# Side-chain replacements in a minibinder against inosine 5'-monophosphate dehydrogenase

A phenylalanine next to the end of the target chain offers its ring to a binder, as part of a hydrophobic helical surface bordered by histidines. The target is a sequence from Bacteroidota inosine 5'-monophosphate dehydrogenase, an enzyme of guanine nucleotide synthesis.

Target sequence: MNTEKSIKSILTTKILAIAPDDTMLKIEEIFDTFPIHHILVTVGNELKGIISKHDVLHVYQYHADQGQVPDRSKITAGDIMTEDPITLDVDDTLGLAADIFLSNKIHSIPILNGFELAGIITNHDLMKECFK

Starting minibinder, 83 residues: SDDYANATPEERKKALEQAISAAELLMAELKKNGDKENFPSAEEIYKALKDHQAGKGVVESYYELLVILDFLNYALEMAIYPN

Computed backbone of the complex, before any changes:
């Protein structure tokens, strides 16, 4: 893997954004409908959080540990999301992204181009670079 | 990233063994549901790790090995708890 390569050079992620008030039902519908693994949570153009398929699984595990089934119509994106996620810029390096993944136990990083949301980079994207 | 450059031979061997074991488990799990859309596939990852163990192939560093292992652990969690 070329750790000095820019994130811009590999950024091809399809992303969807939802509001904090959107429900778990909508989140699961999006993951079932589109070939994506992460959903961003925004208010206007401001990034508030990120939701992964793993986060959805964790909601089920959390409720099951309490002998419960989650009420998917009342649980919101704001309840599930990782707030104020670590972000990088399109001009940051793959090496920096890899360091963050390895040290923070996270699996995706929202990517900005200046103040604008540009996409998402994942641990899968970095793993694929090891094979090129 | 300097910490990864200073890994001992024992640390490298342990990480490689963990990655191979994770790839084997992922291959077994995906046989039930297919490995069809993955690049690299679980089988391709396994072969690359075995090649590295034999002193060759595209996986060249401890850093790359840790990146691969991180992905494999994530993928196993998703494969074991499907929805």
């Amino acid at each position: 893997m070329n750790t000095e390569k820019s994130i811009k050079s590999i950024l091809t992620t399809k992303i969807l954004a939802i509001a904090p008030d959107d429900t778990m039902l909508k989140i699961e519908e999006i993951f079932d409908t589109f070939p994506i693994h992460h959903i961003l949570v925004t208010v206007g153009n401001e990034l508030k959080g990120i939701i992964s398929k793993h986060d959805v699984l964790h909601v089920y595990q959390y409720h099951a540990d309490q002998g419960q089934v989650p009420d998917r119509s009342k649980i919101t994106a704001g309840d599930i999301m990782t707030e104020d996620p670590i972000t990088l810029d399109v001009d940051d390096t793959l090496g920096l992204a890899a360091d963050i993944f390895l040290s923070n136990k996270i699996h995706s990083i929202p990517i900005l181009n200046g103040f604008e949301l540009a996409g998402i980079i994942t641990n899968h994207d970095l793993m694929k670079e090891c094979f090129k | 990233s300097d910490d990864y450059a200073n890994a001992t031979p024992e640390e490298r061997k342990k990480a490689l063994e963990q990655a191979i074991s994770a790839a084997e488990l992922l291959m077994a799990e995906l046989k039930k549901n297919g490995d069809k859309e993955n690049f690299p596939s679980a089988e391709e990852i396994y072969k690359a790790l075995k090649d590295h163990q034999a002193g060759k192939g595209v996986v060249e560093s401890y850093y790359e090995l840790l990146v691969i292992l991180d992905f494999l652990n994530y993928a196993l969690e998703m494969a074991i708890y499907p929805n």

All structures and binding changes here are computed, not measured. Each candidate carries replacements in the binder and is compared with the template, the best design so far.

## D70G and E77A

With D70G and E77A, predicted affinity falls sharply. Binder Asp70 hydrogen-bonds to target Asn123 and rests against Leu102, while binder Glu77 bonds to target His54. Both bonds disappear and the binder shifts. Glycine may also loosen helix 3, the binder's main contact helix.

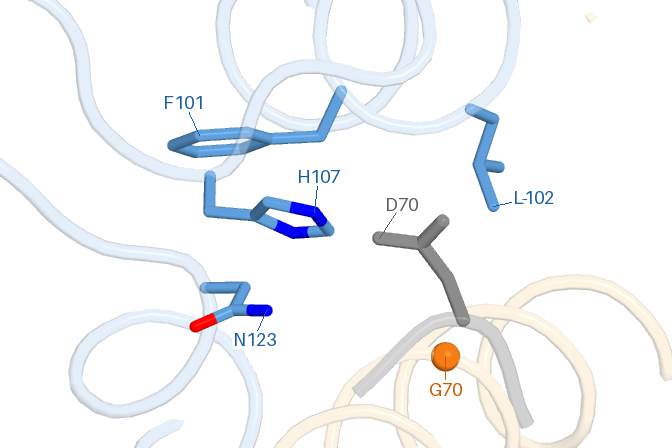
D70G beside target Leu102 and Asn123, with the old side chain gray, the new one orange and target residues blue. In every panel, a dashed line is a polar contact in that particular model; the description keeps to bonds found in a majority of the models.

## V67L, F71Q and E77D

The V67L, F71Q, E77D variant is expected to lose much of its affinity. Binder Leu67 trades target Leu126 and Met127 for Met1, Ala98 and Leu102. In the binder, Gln71 adds hydrogen bonds but gives up an aromatic ring, and the shorter Asp77 hardly reaches target His54.

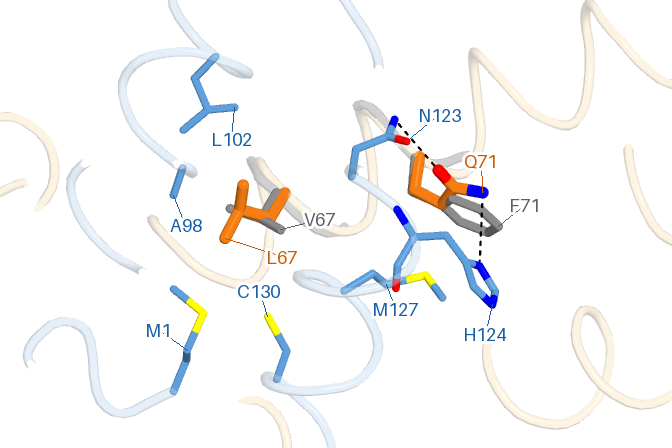
V67L and F71Q among target Leu102, Asn123, His124 and Met127.

## E64F, V67M and I68D

With E64F, V67M and I68D in place, modelled binding is far worse. The original side chains together cover target Met1, Leu126, Met127, Cys130 and Phe131. The candidate cannot be placed reliably, so its contacts are unknown, although burying aspartate against this hydrophobic surface could be costly.

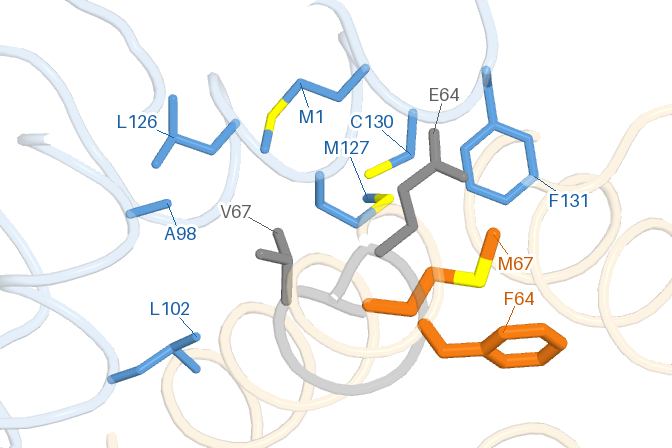
V67M and E64F, overlaid on the template's pose, near target Met1, Leu126 and Cys130.

## I45M and A48I

If the binder acquires I45M and A48I, the complex is predicted to be less stable. Both helix 2 positions still touch target Phe131, and binder Met45 retains target Met127. With contacts both gained and lost elsewhere, the cause is unclear.

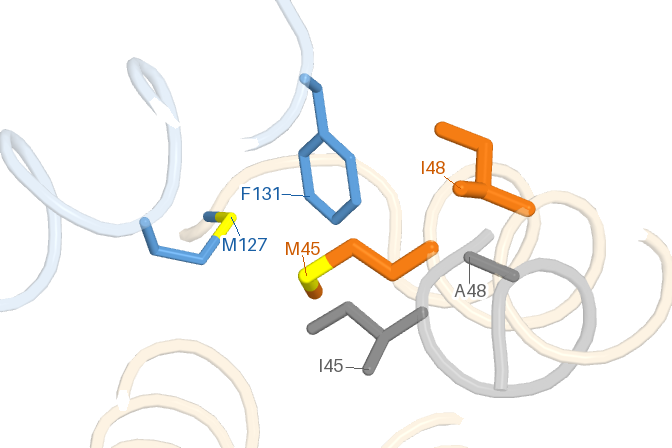
I45M and A48I facing target Met127 and Phe131.

## Y63T, D70I and E77D

For the Y63T, D70I, E77D variant, computed binding deteriorates. Binder Tyr63 spans target Met1, Thr3, Ala98 and Leu102 and hydrogen-bonds to Gly95 and Asp99, whereas threonine only grazes this patch. The other replacements remove bonds to target Asn123 and His54, so the cost may be shared.

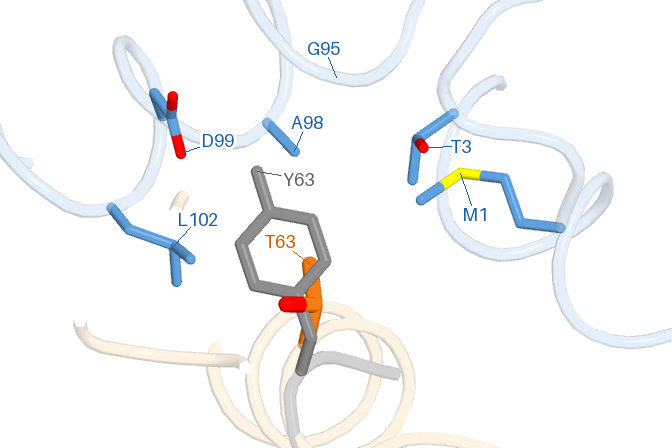
Y63T beside target Met1, Ala98 and Asp99.

## F39Q, F71Q and M78Y

Given F39Q, F71Q and M78Y, the binder is predicted to bind far worse. Its residue 39 loses a backbone hydrogen bond with target His124, and its Tyr78 keeps target His54 but loses Lys53 and Leu57. Binder Gln71 again bonds to target Asn123, perhaps a poor exchange for phenylalanine's broad nonpolar face.

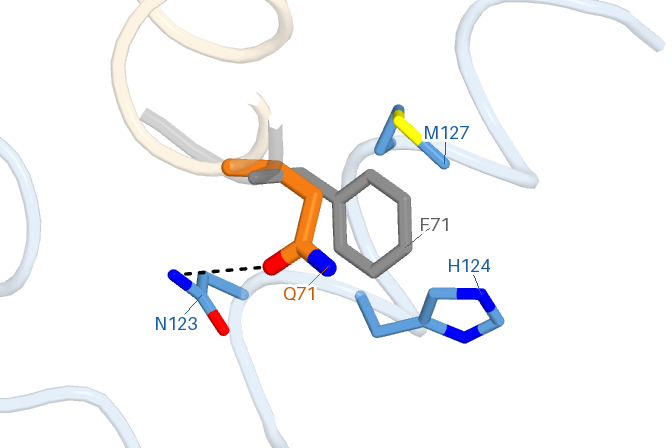
F71Q against target Asn123, His124 and Met127.

## S41E and D70Q

Through S41E and D70Q, predicted affinity rises. Binder Ser41 has no lasting contact, but the longer glutamate reaches target His124 and hydrogen-bonds to it. Binder Gln70 swaps the bond to target Asn123 for one to the backbone of Phe101. Either could contribute, and both enter the template.

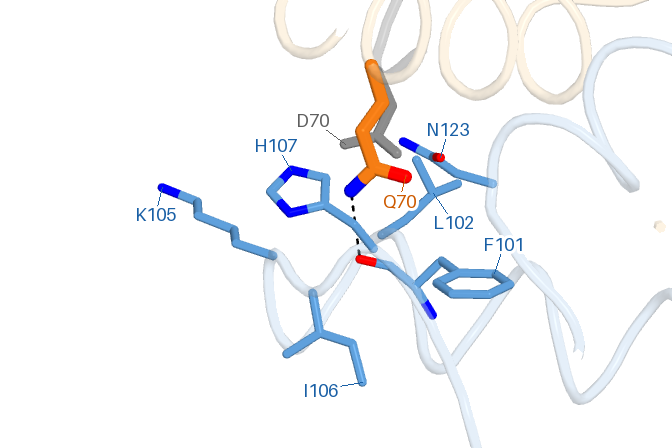
D70Q near target Phe101, Leu102 and Asn123.

## E41K and L66Y

The E41K, L66Y variant is expected to suffer a large loss of affinity, and no dependable arrangement of the complex emerges. Lysine reverses the charge facing target His124, and tyrosine may crowd target Leu102, but both explanations are conjecture.

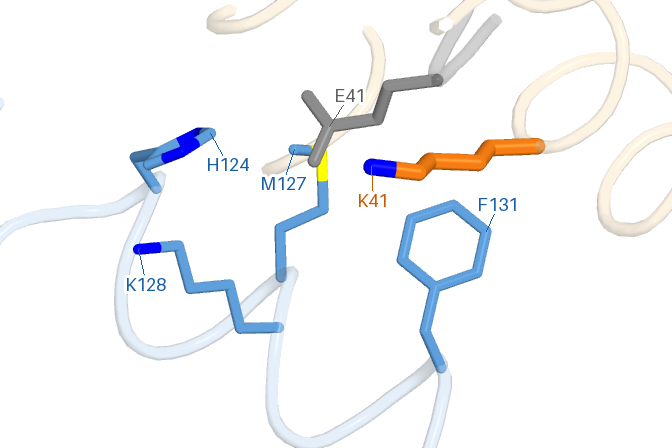
E41K near target His124 and Lys128.

## Y4V and F71R

With Y4V and F71R in place, modelled binding is worse. The binder's loop residue 4 no longer reaches target Leu102. Binder Arg71 keeps the ring's neighbours and bonds to target Asn123, but its charge may sit poorly beside target Met127.

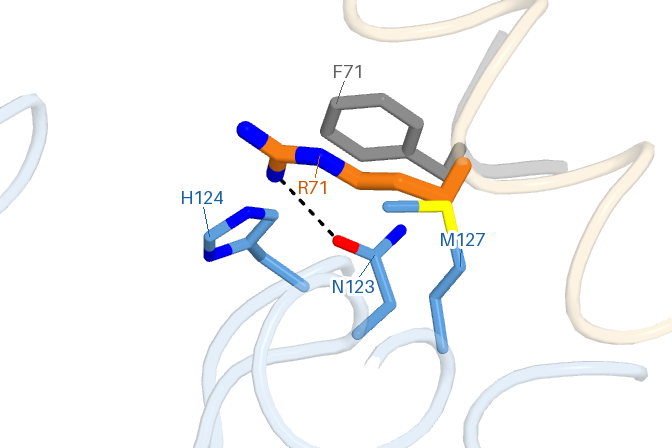
F71R against target Asn123, His124 and Met127.

## E41A and Y74T

If the binder takes on E41A and Y74T, the predicted complex is much less stable. Alanine cannot keep the bond to target His124. Binder Thr74 bonds to target His107 and Asn123 but loses the tyrosine's contact with His54. The new bonds apparently do not offset the losses.

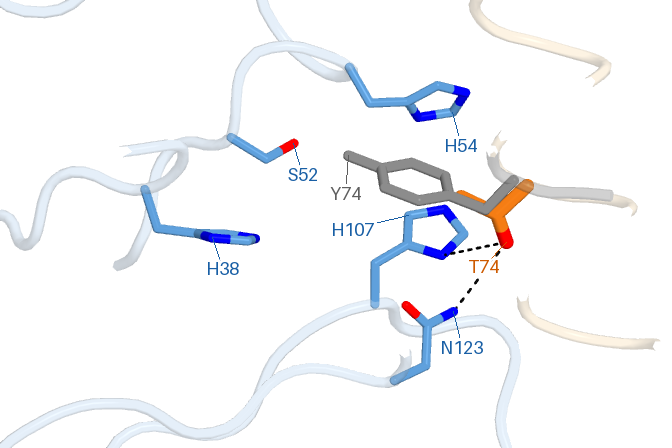
Y74T among target His54, His107 and Asn123.

## I45F and Q70V

For the I45F, Q70V variant, computed binding deteriorates greatly. Binder Phe45 still meets target Met127 and Phe131, though its bulk may fit less well. Binder Val70 loses the bond to target Phe101 and only brushes its surroundings.

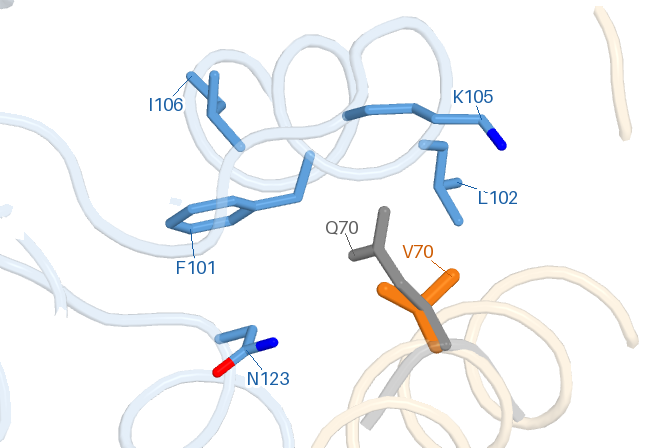
Q70V near target Phe101, Leu102 and Asn123.

## E41M and Y63N

Given E41M and Y63N, the binder is expected to bind far worse. Methionine gives up the hydrogen bond to target His124. Binder Asn63 keeps only target Leu102 from the tyrosine's wide footprint, and binder Tyr4 loses its hold on that leucine.

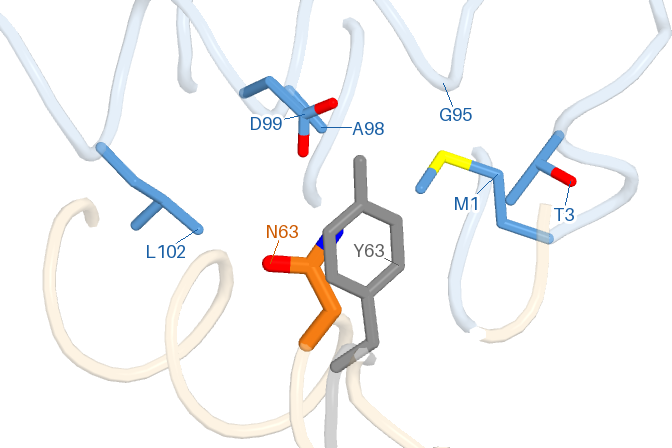
Y63N beside target Ala98, Asp99 and Leu102.

## Q70D and E77T

With Q70D and E77T, predicted affinity holds about steady, and the template stays. Binder Asp70 bonds to target Asn123 in place of Phe101, while binder Thr77 loses the bond to target His54. Either that bond is dispensable here or the replacements offset each other.

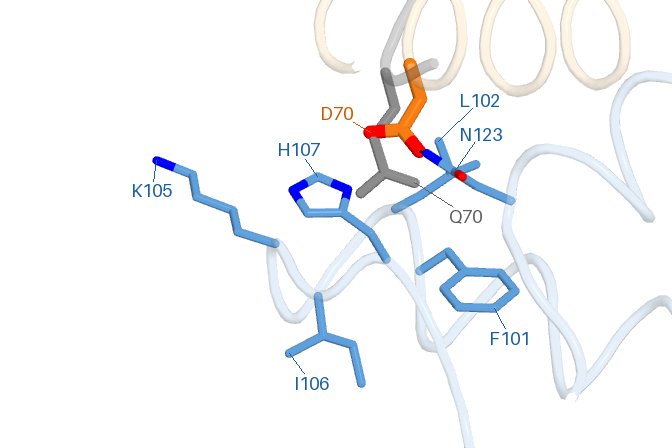
Q70D near target Phe101, Leu102 and Asn123.

## Q70D and Y81L

The Q70D, Y81L variant is predicted to gain affinity and becomes the template. Binder Asp70 again bonds to target Asn123, and binder Tyr74 picks up target His37. Binder Leu81 lies against target Leu57 as the tyrosine does. A compact aliphatic side chain may suit that spot, but the contacts do not settle it.

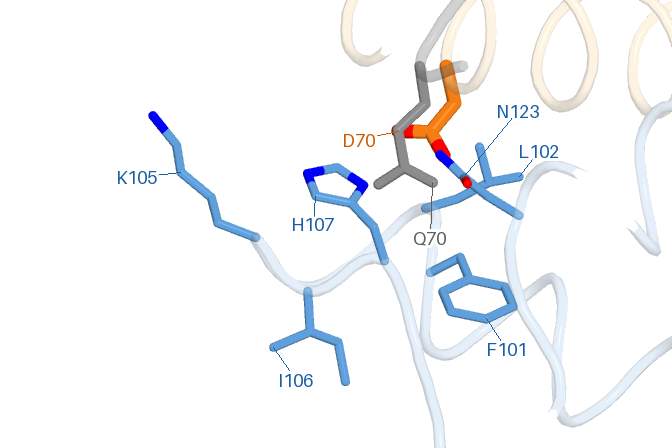
Q70D with target Leu102, His107 and Asn123.

## A48V, E64G and F71Y

With A48V, E64G and F71Y in place, modelled binding is about the same, so the template is kept. Binder Val48 still meets target Phe131, and binder Tyr71 preserves an aromatic ring against target Asn123, His124 and Met127. Binder Gly64 drops the bond to target Met1 without evident net cost.

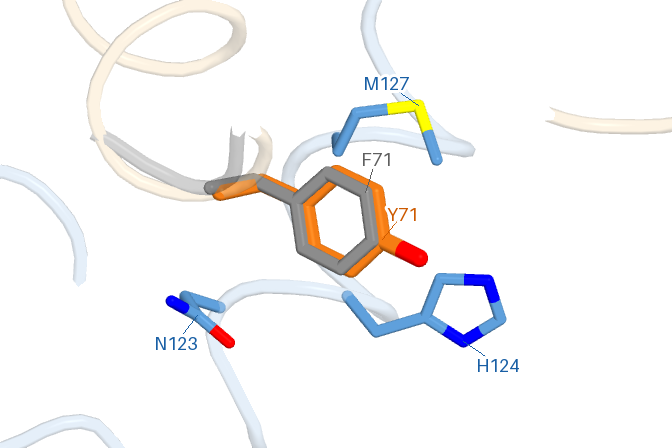
F71Y against target Asn123, His124 and Met127.

## D3K, Y63L and P82F

If the binder acquires D3K, Y63L and P82F, the complex is predicted to be more stable, and all three are carried forward. Binder Asp3 has no lasting contact, whereas lysine forms a salt bridge with target Asp99 and a hydrogen bond to Ser103. Binder Leu63 keeps target Met1 and Ala98 but loses the tyrosine's hydrogen bonds. Binder Tyr4 now bonds to target Asp99, so the loop may take over that polar role.

At the end of helix 3, binder Phe82 adds target Lys53 and His54 to the proline's contact with Leu57. Binder Asp70 loses its bond to target Asn123. No single replacement can be credited.

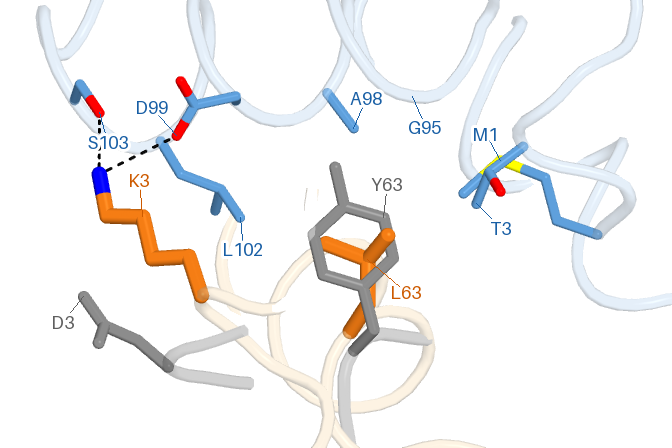
Y63L and D3K near target Met1, Ala98, Asp99 and Ser103.

## The best design

The best design carries D3K, S41E, Y63L, Y81L and P82F, with position 70 back at aspartate. Its interface is modelled with confidence, and its predicted binding is far better than the starting design's.

Final sequence: SDKYANATPEERKKALEQAISAAELLMAELKKNGDKENFPEAEEIYKALKDHQAGKGVVESYLELLVILDFLNYALEMAILFN

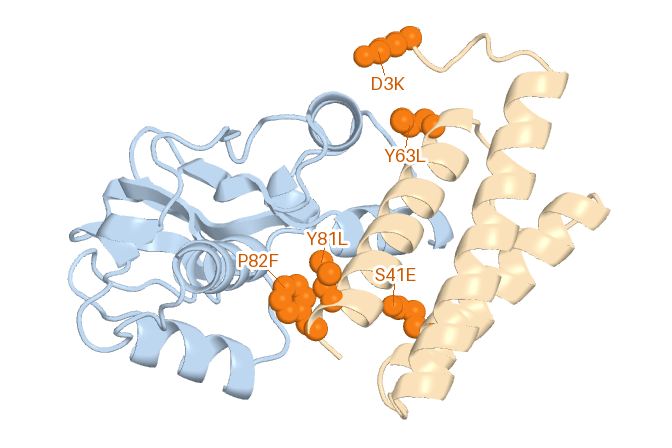
The whole complex, with the target pale blue, the binder pale orange and side chains that differ from the start as orange spheres.

## What the target wants

Because replacements come in groups, these preferences are inferences. The predictions favor a hydrophobic centre, with binder Ile45, Ala48, Val67 and Ile68 over target Leu126, Met127, Cys130 and Phe131, binder Leu66 on target Leu102, and an aromatic ring at binder position 71.

Around it, they favor binder Glu41 for target His124, binder Lys3 and Tyr4 for target Asp99, and binder Tyr74 for target His37 and His107. The binder fares best with tyrosine or leucine at 63, aspartate or glutamine at 70, and nonpolar residues at 78, 81 and 82.

The predictions disfavor combinations that put charge into the hydrophobic centre, remove the ring at 71 or 74, or replace Glu41 or Ile45. The same goes for those with small polar residues at 63, or glycine or branched aliphatic residues at 70.